Engineer: What surface does this nanobody cover on its target, a BrnT family toxin from Treponema?

The target sequence: MGKTVIHGNFEWDSDKAETNKKKHGIAFEEILPMFYSPLFWEQLDTAHSTAEETRYWGIARINGFVVVVCNYMEKKRIRIISARISTKEEERRYEEWCKQFYR

The starting nanobody: QVQLQESGGGLVQAGDSLRLSCAASGRDLSNSYMGWFRQAPGKEREFVAASRIFTYYADSVKGRFTISRNNAKNTVYLQMNSLKPEDTAVYYCVATVPPEGATGIYDMSDVYWGQGTQVTVSS

Predicted starting complex, target first:
């Protein structure tokens, strides 16, 4: 277990951030703007949620990529667990969802 | 299924204030995206403000408009101050809600729209 890194409205485990960067090529600091996008979509992650901890998948386009993030609310901050580039199917579904705003 | 009902629109003078309300029924939206878009005559629909974990604003309304919500009443509000003629539009409430039984990223949220409320700001 690493230590908790605090970054404004966000937090994460330092060891998980390093592992995520090695595995997916994404630094958590770089994707934080996705949470402020008006087209940021979030879905309950029922597979990983518990009665005590509600987890979400978030998805948005940032820096030309569609990024999927796993997170939950820790008191007043969002705790980031992982972030990765979407699959092609996830990107297609995200783009179809976005069209609902502008049809 | 979700229904959204806007209220509070009207005709006002430049510099006046209005408060829009959007009441949701059918589902509890406390963990859902709720927000406002607007469409002026002859223009594309544009984002105004949204509330989820944080609040978000279009640059054109920052400092003048404030979005808030009352989760107990399943309602979102848009306080519009210092109104300008360019704010004239039909204002639509929007919410995104996961399908009942949604289990992952492949179960994208449905988008629900209200019928709209007219705001007219005369010069």
């Amino acid at each position: 277990m690493g230590k908790t890194v605090i970054h404004g409205n966000f937090e994460w485990d330092s060891d998980k951030a390093e592992t995520n960067k090695k595995k997916h090529g994404i630094a958590f600091e770089e994707i934080l703007p996705m949470f402020y996008s008006p087209l940021f979509w979030e879905q309950l992650d029922t597979a990983h949620s518990t009665a005590e901890e509600t987890r979400y998948w978030g998805i948005a386009r940032i820096n030309g990529f569609v990024v999927v993030v796993c997170n939950y609310m820790e008191k007043k901050r969002i705790r980031i667990i992982s972030a990765r580039i979407s699959t092609k199917e996830e990107e297609r579904r995200y783009e179809e969802w976005c069209k609902q705003f502008y049809r | 299924q979700v229904q959204l009902q806007e209220s509070g629109g009207g005709l006002v003078q430049a510099g006046d204030s209005l408060r829009l309300s959007c009441a949701a029924s059918g589902r509890d939206l406390s963990n859902s995206y709720m927000g406002w878009f607007r469409q002026a005559p002859g223009k594309e629909r544009e984002f105004v403000a949204a509330s989820r974990i944080f609040t978000y604003y279009a640059d054109s309304v920052k400092g003048r408009f404030t979005i808030s919500r009352n989760n107990a009443k399943n309602t979102v509000y848009l306080q519009m101050n210092s109104l300008k003629p360019e704010d004239t539009a039909v204002y639509y409430c929007v919410a995104t809600v996961p399908p009942e039984g949604a289990t992952g990223i492949y179960d994208m949220s449905d988008v629900y729209w209200g019928q709209g409320t007219q705001v007219t700001v005369s010069s």

Analyst: It covers a patch of strands, helices and loops rich in aromatic side chains. Structures and outcomes alike are computed, not measured, with each effect inferred from how a modelled interface scores. Numbering is sequential along each chain, without an antibody scheme.

Engineer: What does D107E+S109T in CDR3 do?

Analyst: It is predicted to bind worse. D107 had a backbone hydrogen bond to target Q43, while S109 bonded to target W41 and W97. The variant cannot be placed reliably, so the cause is unclear. The start remains the incumbent, our best design so far.

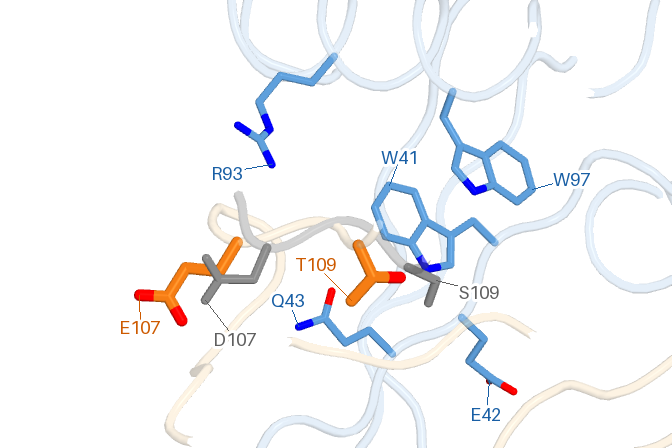
D107E+S109T near target W41, Q43 and W97, with old side chains gray, new ones orange and target residues blue. Throughout, dashed lines are the polar contacts of just the one model drawn; the text counts only contacts that most of the models share.

Engineer: And I105M, in the same loop?

Analyst: The score is about level, so it is not kept. Methionine retains isoleucine's contacts with target W41, I59 and E90 and adds W57, without evident benefit.

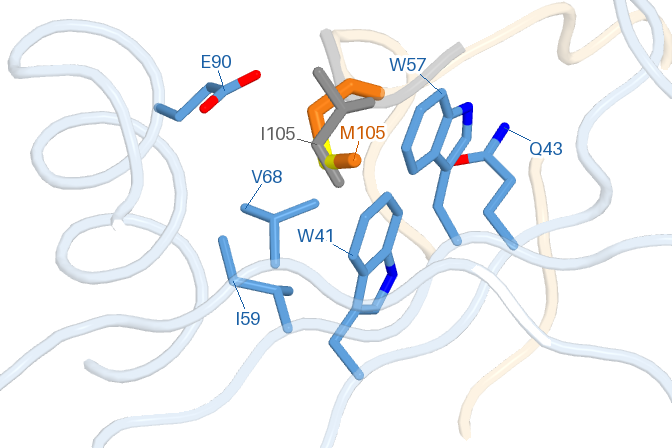
I105M among target W41, W57, I59 and E90.

Engineer: How about A102S, also in CDR3?

Analyst: It is predicted to be harmless, but is not adopted. Serine hydrogen-bonds to target Q43, which alanine only grazed. Binder D107 loses its own bond to that residue, perhaps cancelling the gain.

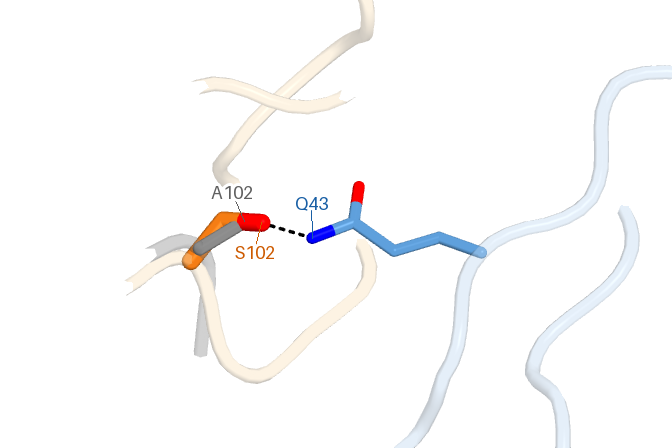
A102S beside target Q43.

Engineer: What about Y33N+S109P, in CDR1 and CDR3?

Analyst: The pair is superior by the score and becomes the incumbent. N33 gives up tyrosine's bond to the target P38 backbone. P109 loses serine's bond to target W41, but lies against both W41 and W97 and preserves the backbone bond to W97. Proline may suit those rings and stiffen the loop, though neither replacement can be credited alone.

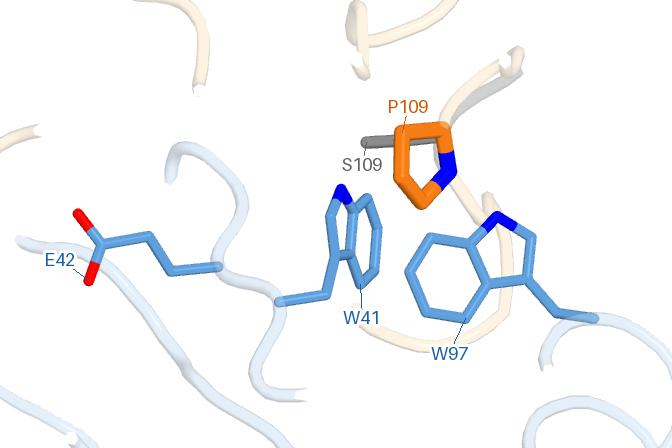
S109P beside target W41 and W97.

Engineer: Then G104S+Y106T, in CDR3?

Analyst: This is predicted to bind better, and both carry forward. Position 104 still only skims the target. T106 keeps tyrosine's contacts with target E90 and R93, suggesting the ring is dispensable. Binder I105 regains target I59, lost in the previous step, but the contacts offer no clear explanation.

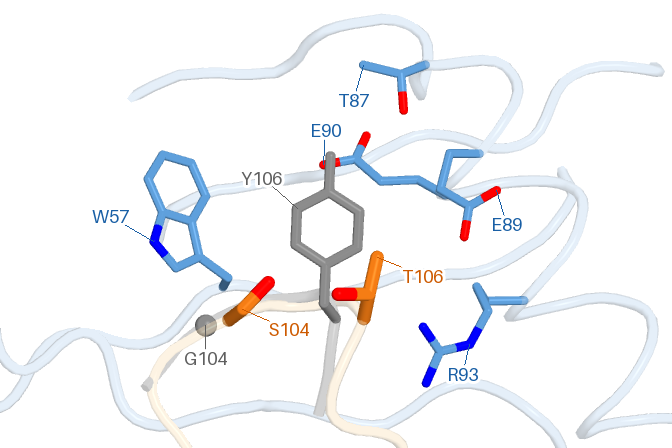
G104S+Y106T near target W57, E90 and R93.

Engineer: What if that new serine changes again, S104N?

Analyst: The result is roughly tied, and serine stays. Asparagine gains a backbone bond to target Q43, while binder R52 trades its salt bridge with target E42 for a bond to the S37 backbone.

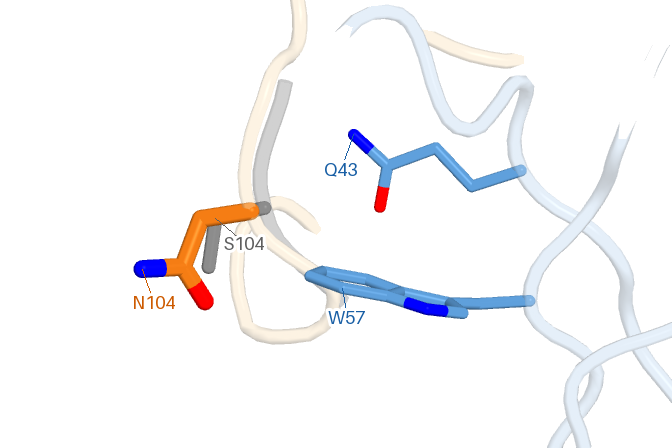
S104N near target Q43 and W57.

Engineer: How does R52I+P109I fare, in CDR2 and CDR3?

Analyst: It is far inferior by the score and is dropped. Isoleucine cannot supply R52's salt bridge to target E42, and might fit poorly where P109 met target W41 and W97. With no dependable model of the complex, both ideas are conjecture.

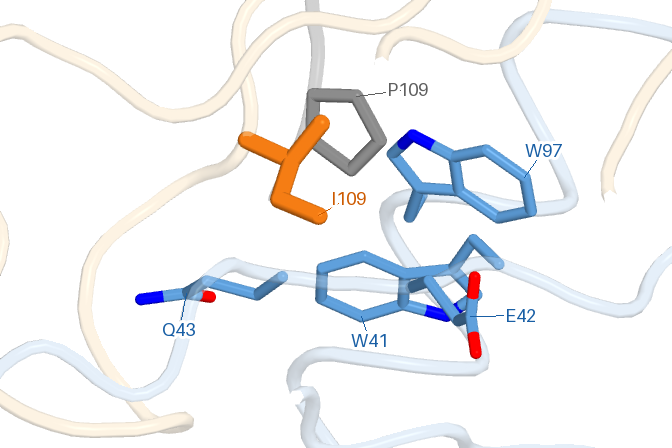
P109I near target W41 and W97.

Engineer: And F54S+T96S, in those same loops?

Analyst: Predicted binding is worse, so neither is kept. S54 abandons the ring's contacts with target N9, Y36 and I78. S96 exchanges target F101 for W41 and bonds to W97, while binder P109 loses its bond there. Losing the ring is a plausible cause, but is not isolated.

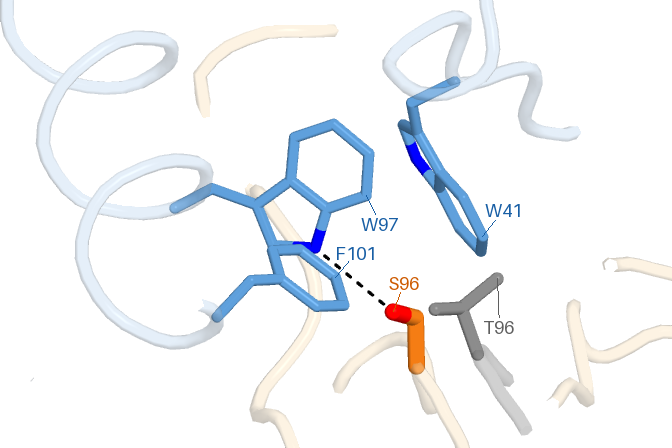
T96S among target W41, W97 and F101.

Engineer: What does F54W do alone?

Analyst: It makes little difference to the score, and phenylalanine stays. Tryptophan covers the same target residues plus F10, so this patch appears to accept either ring.

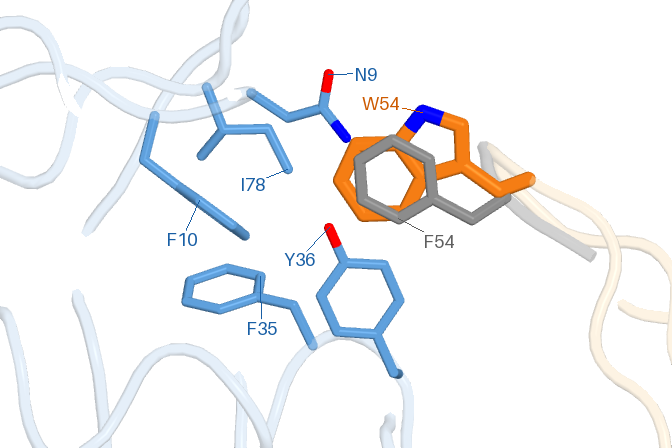
F54W near target N9, F10, Y36 and I78.

Engineer: And Y56V, farther along CDR2?

Analyst: That replacement is predicted to be helpful and joins the incumbent. Valine still rests against target Y36, but lacks tyrosine's packing and hydrogen bond with F35. Binder F54 now reaches target F35, and binder R52 leaves target E42 for the S37 and P38 backbone. The smaller side chain may let the loop settle differently.

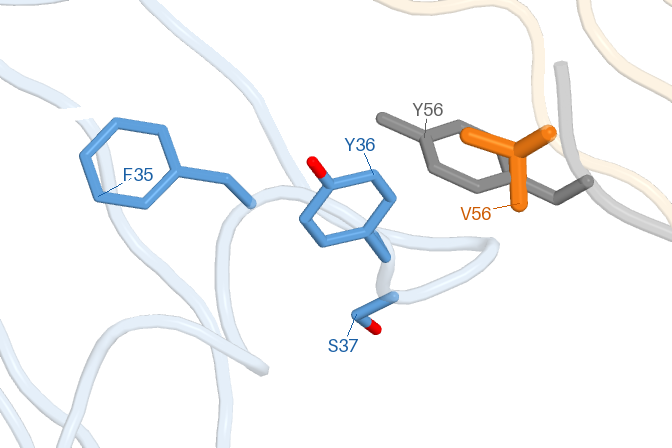
Y56V beside target F35 and Y36.

Engineer: What does I105M do on this background?

Analyst: It scores about even, leaving isoleucine in place. Beyond target W57, I59 and E90, methionine reaches W41, Q43, G58 and V68. Binder A102 loses a backbone bond to target Q43, which may offset that.

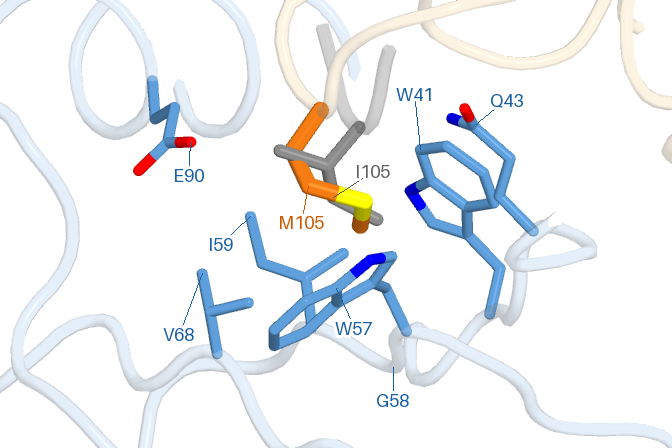
I105M among target W41, W57, G58 and V68.

Engineer: Back in CDR2, what about R52S?

Analyst: Serine is superior by the score and is retained. Arginine's bonds to the target backbone disappear, and serine merely brushes target F40. However, binder N33 now bonds to the F40 backbone, binder I53 packs against F40, and binder I105 recovers target W41. Removing a long side chain may let its neighbours fit better.

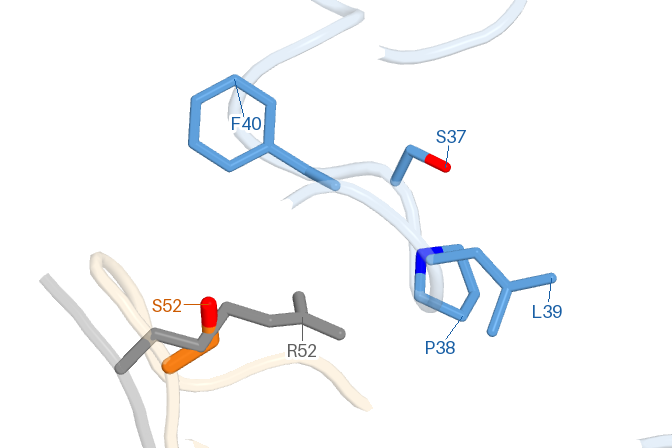
R52S near target S37, P38 and F40.

Engineer: And T103E, in CDR3?

Analyst: Predicted binding is essentially unchanged, so threonine remains. Either residue hardly reaches target Q43, which may explain why the added charge matters little.

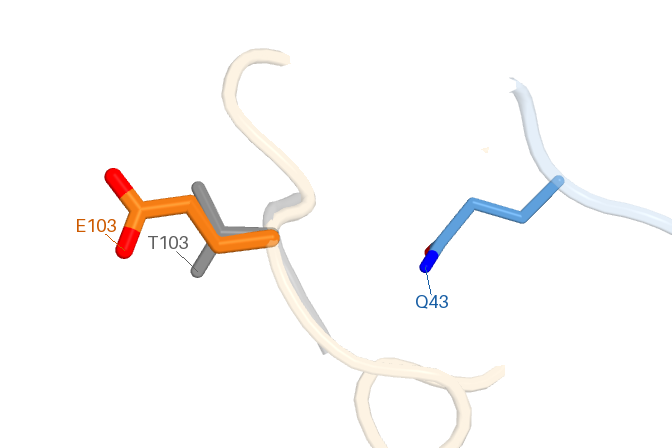
T103E near target Q43.

Engineer: How does I105M fare on the present incumbent?

Analyst: Here it is predicted to bind better, and it is kept. Methionine adds packing with target Q43, G58 and V68, and the backbone bond moves from Q43 to E90. Binder P98 and P99 also meet target W41. Since this replacement was neutral twice, the value of its longer, flexible side chain seems to depend on the surrounding design.

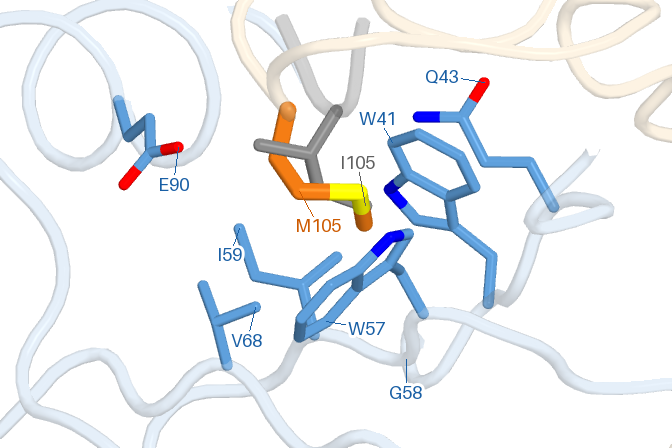
I105M among target Q43, G58, V68 and E90.

Engineer: What about M105I+P109S, restoring two original CDR3 residues?

Analyst: That step is predicted to be very harmful and is discarded. Isoleucine retreats to target W57, I59 and E90, losing the backbone bond, while serine loses proline's packing against target W97. The previous step suggests that removing methionine contributes, but proline's share is not tested alone.

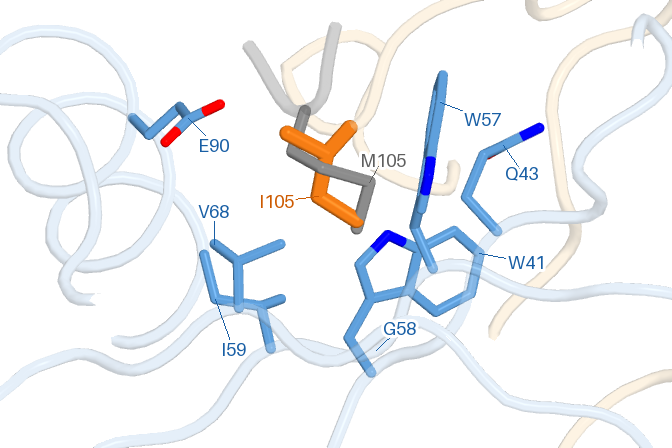
M105I among target W41, W57, I59 and E90.

Engineer: And V111N, toward the end of CDR3?

Analyst: It is inferior by the score, so valine stays. Valine sat against target W97, Q100 and F101. Asparagine hydrogen-bonds to the first two, but binder N33 and R45 lose bonds to the target backbone. Burying a polar amide beside aromatic rings may cost more than its bonds repay.

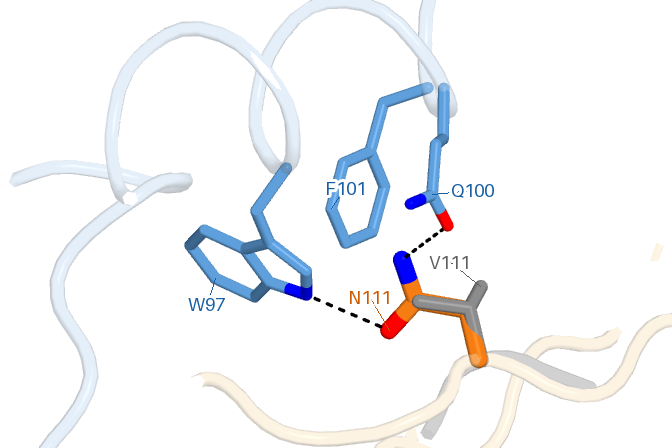
V111N beside target W97, Q100 and F101.

Engineer: Which design is best overall?

Analyst: The one carrying Y33N+R52S+Y56V+G104S+I105M+Y106T+S109P. It is far superior to the start by the score, and its interface is predicted with confidence.

Its sequence: QVQLQESGGGLVQAGDSLRLSCAASGRDLSNSNMGWFRQAPGKEREFVAASSIFTVYADSVKGRFTISRNNAKNTVYLQMNSLKPEDTAVYYCVATVPPEGATSMTDMPDVYWGQGTQVTVSS

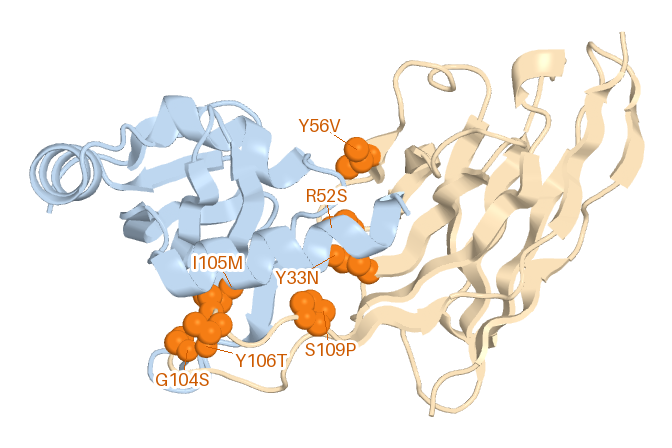
The final complex, with the target pale blue, the binder pale orange and side chains that differ from the start as orange spheres.

Engineer: What does this target want from a binder?

Analyst: The predictions favor nonpolar CDR3 side chains around target W41 and W97: M108, P109, V111 and, given suitable surroundings, M105 reaching across the strands. T106 suffices against the helix bearing target E90 and R93. Binder framework residues F37, R45 and W113 cover the region around target F101 and Y102.

In CDR2, they favor hydrophobic I53 and an aromatic ring at 54 near target F35 and I78, flanked by small S52 and V56, with CDR1's N33 bonding to the target F40 backbone.

They argue against polar asparagine at binder position 111, and against the paired replacements that remove P109 or the ring at 54. Extra contacts or hydrogen bonds alone do not ensure better predicted binding, since neighbouring residues can lose theirs.